# Matching a Mixed Surface: Nanobody Mutations Against a UPF0033 Domain

The target is a UPF0033 domain-containing protein from a Rickettsiales bacterium. The binder is a nanobody, a single antibody domain that reaches its target mainly through three loops, CDR1, CDR2 and CDR3. Residues are numbered sequentially along each chain as shown.

Target sequence: MKSFNFIGLKCHLPVLKANKILKNDQENKIFEFLCDDATAPTDFQNLAKNLNNISIEIIDKKGFYKILVKKD

Starting nanobody: EVQLVESGGGLVQPGGSLRLSCAASGFPLRLSLVAWFRQAPGKEREGVSGILPLLGETYYADSVKGRFTISSDNAKNTVYLQMNSLRPEDTAVYYCARQRYYKPRWDTESNYDYWGKGTLVTVSS

Predicted starting complex, target first:
């Protein structure tokens, strides 16, 4: 599992960076993104809906979100 | 611990209405895809309706469109299924289910890993 701390990134930056990471990493299947951007839950939900080859869980940590992504 | 508790089933005449409730605990409904499935005697379990509150999206099987309405109350962590114009073929055990990891295709049974025990709906004269 790879973990990325995107706390402090705003304006949809977490999902944009995550999408690039997911496309470029051919070895890892499980990723964790830490985000405090209020738009991140919606952005990642839309990413999972549109990509069709990932699954996600969005966990509210009371001040930030932990977003778990599985590639398949 | 994740739990889903269905209620509101019963006996109703054709053309009648029922409202099912699915009380969720152990996860925030707002961040999850939750759906109703049903299983009639001798048939496979089929998707009825689903809701994804984060995106404001609702889904319906063709057989129930225009008759059933799914909604949620995030403050009560509860999903509702309003069933109108009920028909004998709607007779089934209705189950509430949740995907832990969101996947597309709201009506794919194998994508759901948390299930309630079900509530029986009987539509008969």
């Amino acid at each position: 599992m790879k973990s990325f701390n995107f706390i402090g990134l705003k304006c949809h930056l977490p999902v944009l960076k995550a999408n690039k990471i997911l496309k470029n990493d051919q070895e890892n299947k499980i990723f964790e993104f830490l985000c405090d951007d209020a738009t991140a839950p919606t952005d990642f939900q839309n990413l999972a809906k549109n990509l069709n080859n990932i699954s996600i869980e969005i966990i509210d940590k009371k001040g930030f979100y932990k977003i778990l992504v599985k590639k398949d | 611990e994740v739990q889903l508790v269905e209620s509101g089933g019963g006996l109703v005449q054709p053309g009648g209405s029922l409202r099912l409730s699915c009380a969720a605990s152990g996860f925030p409904l707002r961040l999850s895809l939750v759906a109703w499935f049903r299983q009639a005697p001798g048939k496979e379990r089929e998707g009825v309706s689903g809701i994804l509150p984060l995106l404001g999206e609702t889904y319906y099987a063709d057989s129930v469109k225009g008759r059933f309405t799914i909604s949620s109350d995030n403050a009560k962590n509860t999903v509702y299924l309003q069933m109108n114009s009920l028909r004998p073929e709607d007779t089934a055990v209705y189950y509430c289910a949740r995907q832990r990891y969101y996947k597309p295709r709201w009506d794919t049974e194998s994508n759901y890993d948390y299930w309630g025990k079900g509530t029986l709906v009987t539509v008969s004269s």

The site poses a mixed chemical problem. A helix offers Pro41, Thr42, Gln45, Asn46, Ala48 and Lys49, while neighboring strands present greasy Ile56, Ile58 and Leu68 beside charged Glu57 and Lys70. A binder must bury oily side chains without stranding the charges.

The starting nanobody sets CDR2 leucines 52, 54 and 55 against the helix and pairs its own Glu57 with the target's Lys49. In CDR3, its Arg100 pairs with the target's Glu57, and Tyr101 and Tyr102 cover the strand around Ile56.

Every structure here is modelled, and every verdict rests on predicted interface scores, not on measured affinities. Each design mutates the parent, meaning the design with the best prediction so far.

## Leu31 to Ile, Leu52 to Phe, Leu54 to Gly, Tyr102 to Arg

This design carries one mutation in CDR1, two in CDR2 and one in CDR3. It is predicted to bind far more weakly, so the parent stays. In the parent, Leu31 touches the target's Ile58, Leu52 and Leu54 cover the helix around Gln45, and Tyr102 lies against Gln45, Ala48 and Lys49 while sharing a backbone hydrogen bond with Ile56. The new design has no reliable modelled pose. One plausible factor is that Arg102 brings positive charge close to the target's Lys49, but the four mutations cannot be separated.

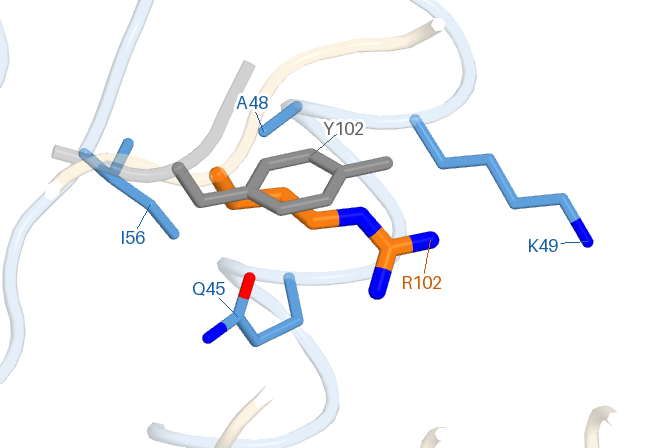
Close-up of Tyr102 to Arg near the target's Gln45, Ala48, Lys49 and Ile56, with the old side chain gray, the new one orange and the target blue. The close-ups each come from a single predicted structure, whose polar contacts are dashed; the discussion ignores those that don't recur across predictions.

## Tyr101 to Leu

A single CDR3 mutation, Tyr101 to Leu, gives a design that outperforms the parent in silico and replaces it. Tyr101 touches the target's Ser55, Ile56, Glu57 and Lys70; Leu101 keeps only Ile56 and Glu57. Elsewhere, the binder's Glu57 now also lies against Lys49, and Tyr102 against Ile56. Fewer contacts at the mutated position go with a better prediction, perhaps because leucine brings no polar hydroxyl to the greasy neighborhood of Ile56.

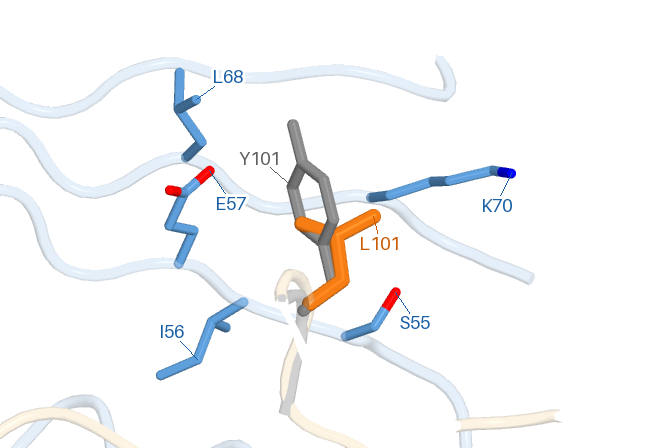
Close-up of Tyr101 to Leu near the target's Ser55, Ile56, Glu57, Leu68 and Lys70.

## Leu52 to Asp, Leu54 to Asp, Arg100 to Asn, Leu101 to Phe

Two CDR2 leucines become aspartates, while CDR3 changes at Arg100 and Leu101. The modelled interaction gets far weaker, and the parent is kept. Its Leu52 and Leu54 rest on the helix, and its Arg100 forms a salt bridge with the target's Glu57. No trustworthy pose emerges for the new design. Asparagine has no charge to offer Glu57, and the aspartates replace oily surface with negative charge, so either change may contribute. Phe101 cannot be judged in this company.

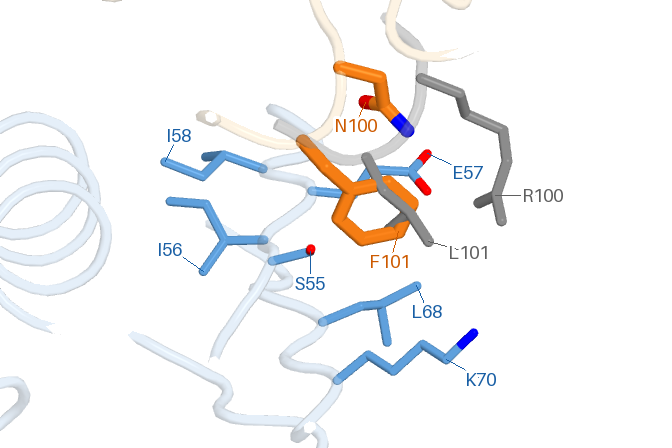
Close-up of Leu101 to Phe and Arg100 to Asn near the target's Ser55, Ile56, Glu57, Ile58, Leu68 and Lys70.

## Glu57 to Pro

Here the only mutation is Glu57 to Pro in CDR2. The design underperforms the parent by a wide margin in silico and is set aside. The parent's Glu57 holds the target's Lys49 through a salt bridge, whereas Pro57 makes only glancing contact with it. Leu31 reaches Pro41 and Leu55 reaches Thr42, but Leu52 loses Gln45, and Tyr102 loses both Gln45 and Lys49. Since this mutation stands alone, the predicted loss belongs to it, and the missing negative charge is a likely reason.

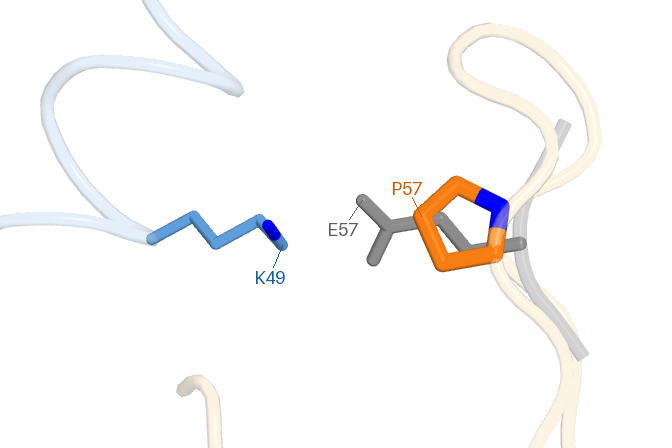
Close-up of Glu57 to Pro near the target's Lys49.

## Leu54 to Thr, Lys103 to Arg

One mutation falls in CDR2 and the other in CDR3. Together they are predicted to weaken binding greatly, leaving the parent in place. The contacts alone would not suggest this. Thr54 still touches Pro41, Thr42 and Gln45, as Leu54 does, and Arg103 keeps Ser55 while adding a salt bridge to the target's Asp72. Leu31 also gains a backbone hydrogen bond to Gln45, though Leu55 gives up Asn46. Threonine is smaller and more polar than leucine, which may matter, but this pair does not settle it.

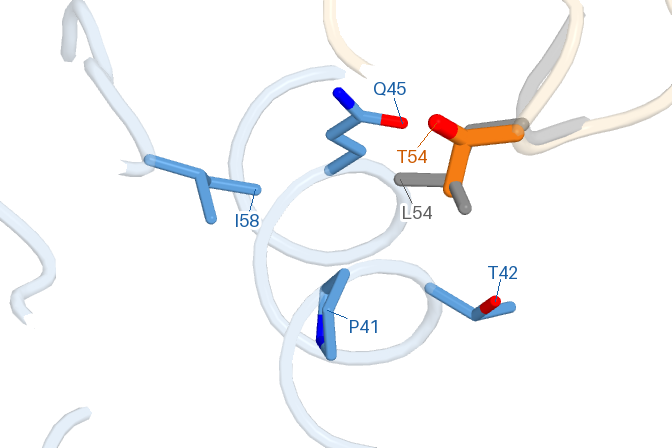
Close-up of Leu54 to Thr near the target's Pro41, Thr42, Gln45 and Ile58.

## Leu54 to Met, Lys103 to Arg

Now methionine takes position 54, again with arginine at 103. Much weaker binding is predicted, and the parent remains. Its Leu54 covers Pro41, Thr42 and Gln45, and its Lys103 sits against Ser55; the model finds no dependable placement for their replacements. Methionine is nonpolar too, so lost greasiness is not an obvious explanation. The contacts do not say which mutation is responsible.

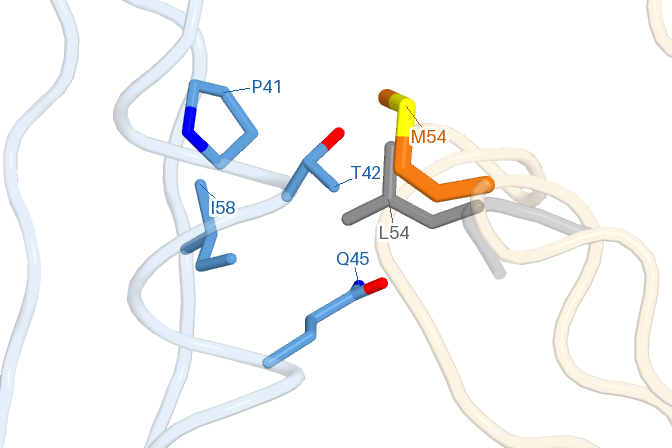
Close-up of Leu54 to Met near the target's Pro41, Thr42, Gln45 and Ile58.

## Leu52 to Arg, Leu54 to Met

Both mutations lie in CDR2, on the side facing the target's helix. This design falls far behind the parent in silico and is not carried forward. Leu52 and Leu54 share Gln45 in the parent, with Leu54 also covering Pro41 and Thr42. That arrangement has no confident counterpart once both change. Arginine swaps an oily side chain for a long, charged one, a possible cause of the predicted loss, although Met54 may contribute as well.

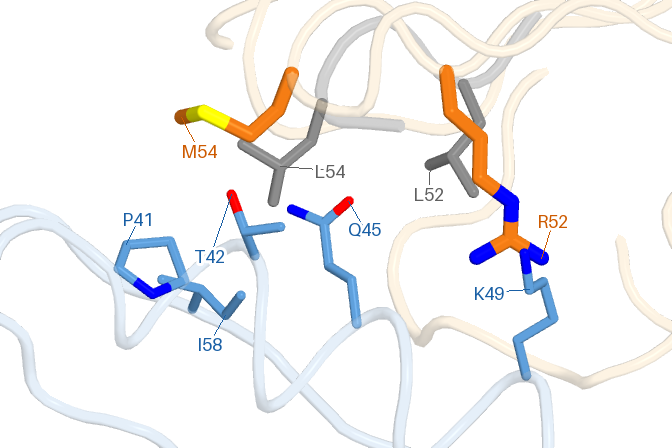
Close-up of Leu54 to Met and Leu52 to Arg near the target's Pro41, Thr42, Gln45, Lys49 and Ile58.

## Leu52 to Trp, Arg100 to Tyr

With tryptophan in CDR2 and tyrosine in CDR3, two large aromatic side chains enter at once. The modelled interaction becomes far weaker, so the parent holds. The parent has Leu52 on Gln45 and Arg100 in a salt bridge with the target's Glu57; the modelled pose of the new design is too uncertain to read. Tyrosine cannot supply the positive charge that pairs with Glu57, which probably hurts, but the part played by Trp52 stays unknown.

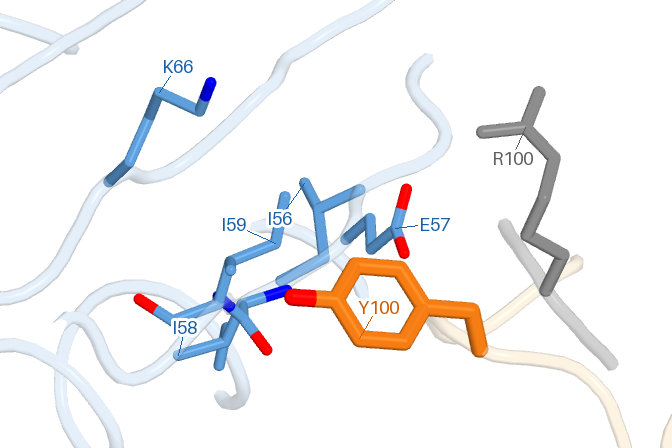
Close-up of Arg100 to Tyr, with the variant laid onto the earlier design's pose, near the target's Ile56, Glu57, Ile58, Ile59 and Lys66.

## Leu54 to Thr

This time the CDR2 mutation Leu54 to Thr is made alone. It is predicted to bind far more weakly than the parent, which therefore stands. The contacts of Leu54 with Pro41, Thr42 and Gln45 have no trustworthy equivalent in the new model. The result shows that threonine is enough to spoil the prediction without any change at position 103. Its smaller, more polar side chain probably fills this spot less well than leucine.

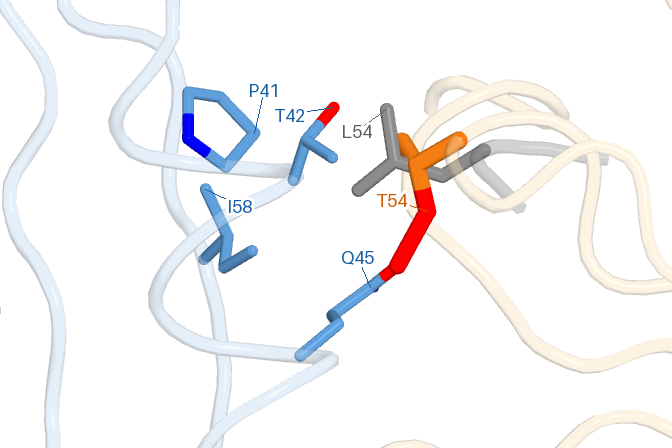
Close-up of Leu54 to Thr, made alone, near the target's Pro41, Thr42, Gln45 and Ile58.

## Glu57 to Ser, Tyr102 to Phe

Serine replaces Glu57 in CDR2, and phenylalanine replaces Tyr102 in CDR3. In silico the design does far worse than the parent, which is retained. Both original residues meet the target's Lys49, Glu57 through a salt bridge, and Tyr102 also covers Gln45, Ala48 and Ile56. The new design yields no pose worth interpreting. Serine lacks the charge that pairs with lysine, a likely handicap; whether losing the tyrosine hydroxyl matters cannot be told from this pair.

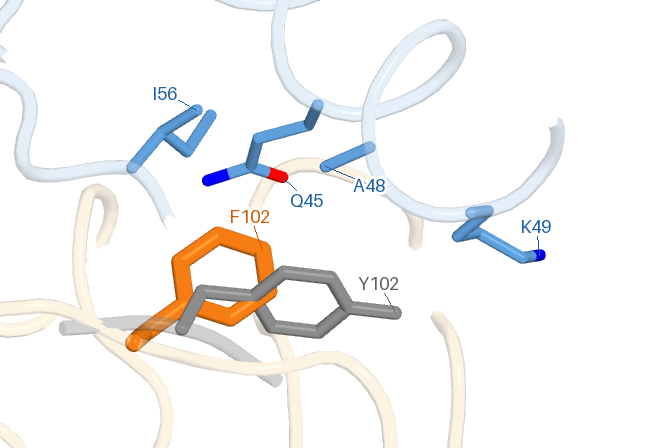
Close-up of Tyr102 to Phe near the target's Gln45, Ala48, Lys49 and Ile56.

## Leu101 to Tyr, Arg105 to Gln

Both mutations are in CDR3, and the first restores the starting tyrosine at position 101. Predicted binding drops sharply, and the parent is unchanged. Leu101 meets the target's Ile56 and Glu57, while Arg105 has no lasting contact with the target. The model offers no firm pose for the replacements. The polar hydroxyl may again be unwelcome near Ile56, though the change at 105 prevents a clean reading.

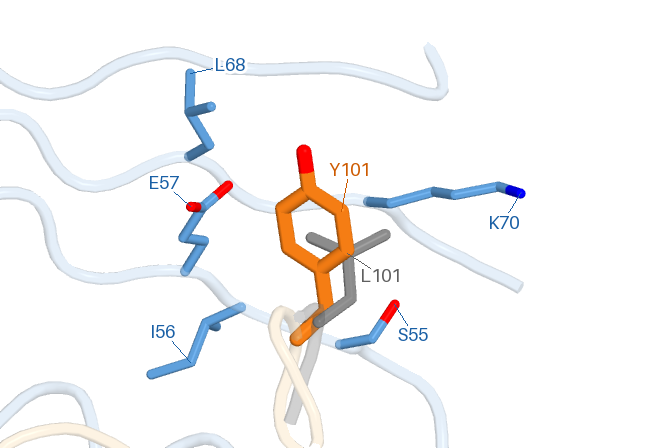
Close-up of Leu101 to Tyr, with the variant laid onto the earlier design's pose, near the target's Ser55, Ile56, Glu57, Leu68 and Lys70.

## Leu55 to Phe, Glu57 to Phe, Arg98 to Gln, Leu101 to Ile

CDR2 gains two phenylalanines, and CDR3 changes at positions 98 and 101. This combination is predicted to bind much more weakly, so it goes no further. The parent's Leu55 touches Gln45 and Asn46, its Glu57 pairs with Lys49, its Arg98 only grazes the target's Glu57, and its Leu101 meets Ile56. None of these can be traced confidently afterward. Phenylalanine cannot replace the salt bridge to Lys49, a probable part of the problem, but the other mutations may share the blame.

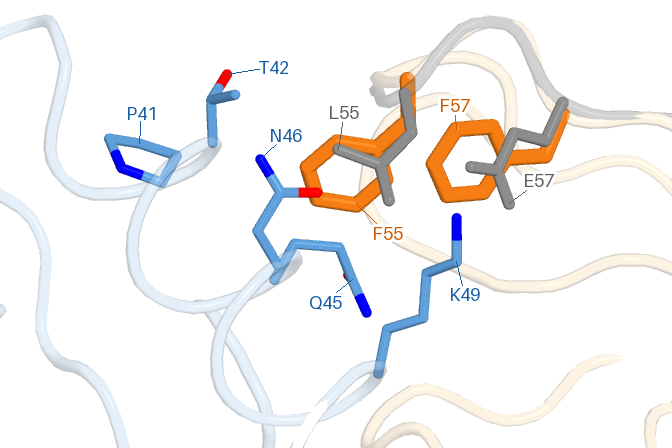
Close-up of Leu55 to Phe and Glu57 to Phe, with the variant laid onto the earlier design's pose, near the target's Pro41, Thr42, Gln45, Asn46 and Lys49.

## Leu29 to Val, Leu101 to Phe, Lys103 to Arg, Glu109 to Ala

One CDR1 mutation joins three in CDR3. The design is predicted to bind more tightly and becomes the parent. Phe101 spans Ser55, Ile56, Glu57, Leu68 and Lys70, where Leu101 meets only Ile56 and Glu57. Arg103 keeps Ser55 and adds a salt bridge to Asp72, and the unchanged Arg98 now pairs with the target's Glu57. Positions 29 and 109 have no steady contact before or after. The broad, nonpolar ring of Phe101 may help, but the credit cannot be divided among the four.

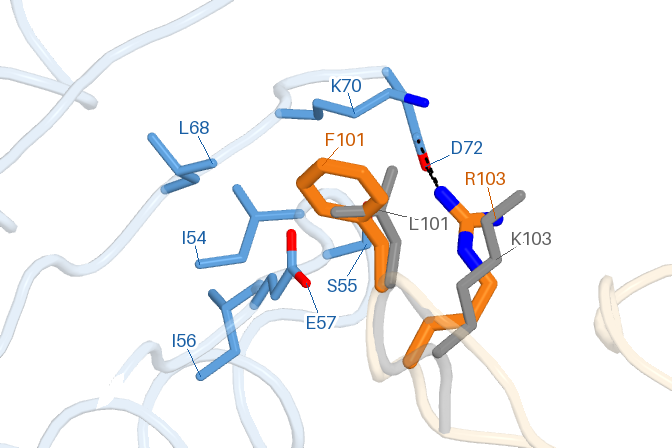
Close-up of Leu101 to Phe and Lys103 to Arg near the target's Ile54, Ser55, Ile56, Glu57, Leu68, Lys70 and Asp72.

## Leu54 to Ser, Phe101 to Tyr

Serine enters CDR2 and tyrosine returns to CDR3. The modelled interaction is far weaker than the parent's, and the design is dropped. Ser54 forms a hydrogen bond to Gln45 but loses leucine's contacts with Pro41 and Thr42. Tyr101 gives up Ser55 and Leu68, and Arg98 loses its salt bridge with the target's Glu57. One polar bond may not repay the lost oily surface at position 54, yet the two mutations remain entangled.

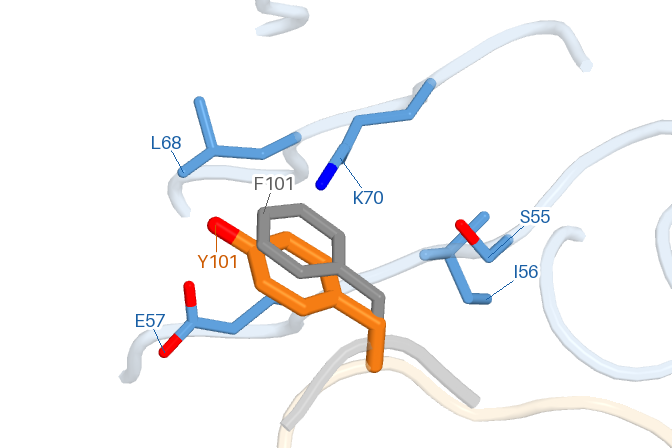
Close-up of Phe101 to Tyr, made with Leu54 to Ser, near the target's Ser55, Ile56, Glu57, Leu68 and Lys70.

## Phe101 to Tyr

Tested by itself in CDR3, Phe101 to Tyr still underperforms the parent by a large margin in silico, and the parent keeps its phenylalanine. Tyr101 holds on to Ile56, Glu57 and Lys70 but loses Ser55 and Leu68. The two side chains differ by just one hydroxyl, so its polarity beside greasy residues is the likeliest reason for the predicted loss.

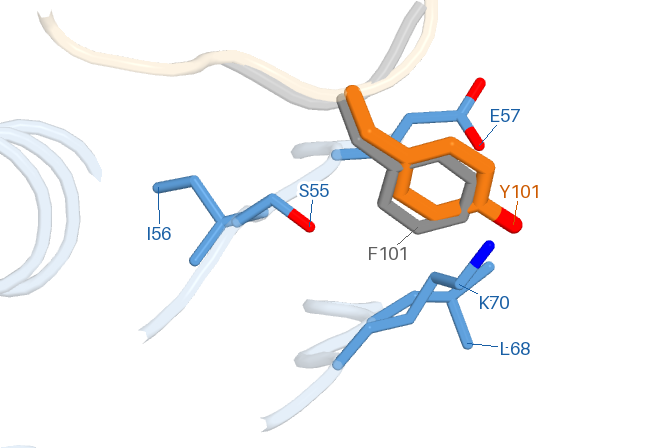
Close-up of Phe101 to Tyr, made alone, near the target's Ser55, Ile56, Glu57, Leu68 and Lys70.

## Pro28 to Thr, Leu33 to Ala

Both mutations sit in CDR1, at positions without steady contact with the target. The pair outperforms the parent in silico and takes its place. The contacts do not explain why: neither new side chain gains one, Leu31 loses its backbone hydrogen bond to Gln45, and Leu52 no longer touches that residue. An indirect effect within the nanobody is possible, but nothing here demonstrates it.

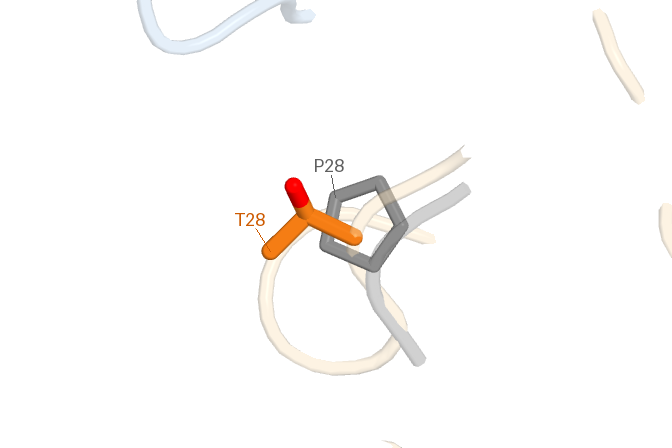
Close-up of Pro28 to Thr, with no target residue near enough to be drawn.

## The final design

This last design has the best prediction of all, far better than the starting nanobody's. It carries Thr28, Val29, Ala33, Phe101, Arg103 and Ala109.

Final nanobody: EVQLVESGGGLVQPGGSLRLSCAASGFTVRLSAVAWFRQAPGKEREGVSGILPLLGETYYADSVKGRFTISSDNAKNTVYLQMNSLRPEDTAVYYCARQRFYRPRWDTASNYDYWGKGTLVTVSS

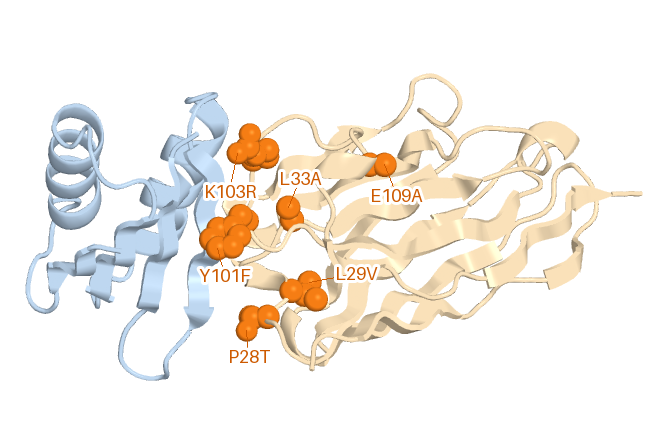
The whole final complex, with the target pale blue, the binder pale orange and the side chains that differ from the start shown as orange spheres.

## What this target wants from a binder

The predictions favor a greasy CDR3 residue at position 101, facing Ile56 and Leu68. Leucine improves on tyrosine there, and phenylalanine appears in the best design. Tyrosine is the one to avoid, since it fails even as a lone change from phenylalanine.

Against the helix, they favor leucine at position 54. Threonine alone is costly; glycine, aspartate, methionine and serine also fail, but only alongside other mutations. Leucine is likewise the safer choice at 52, where every replacement tried did poorly in company.

Charges should face their opposites. Glutamate at binder position 57 suits the target's Lys49, and proline there is clearly unfavorable; serine and phenylalanine fail in combinations. Arginine at 100, and probably at 98, suits the target's Glu57. Arginine at 103 can reach Asp72, but it does not rescue a poor residue at 54.

Tyr102 is worth keeping, although its replacements were never tested alone. The gain from threonine at 28 with alanine at 33 belongs to the pair and remains unexplained, a reminder that contacts do not account for every prediction.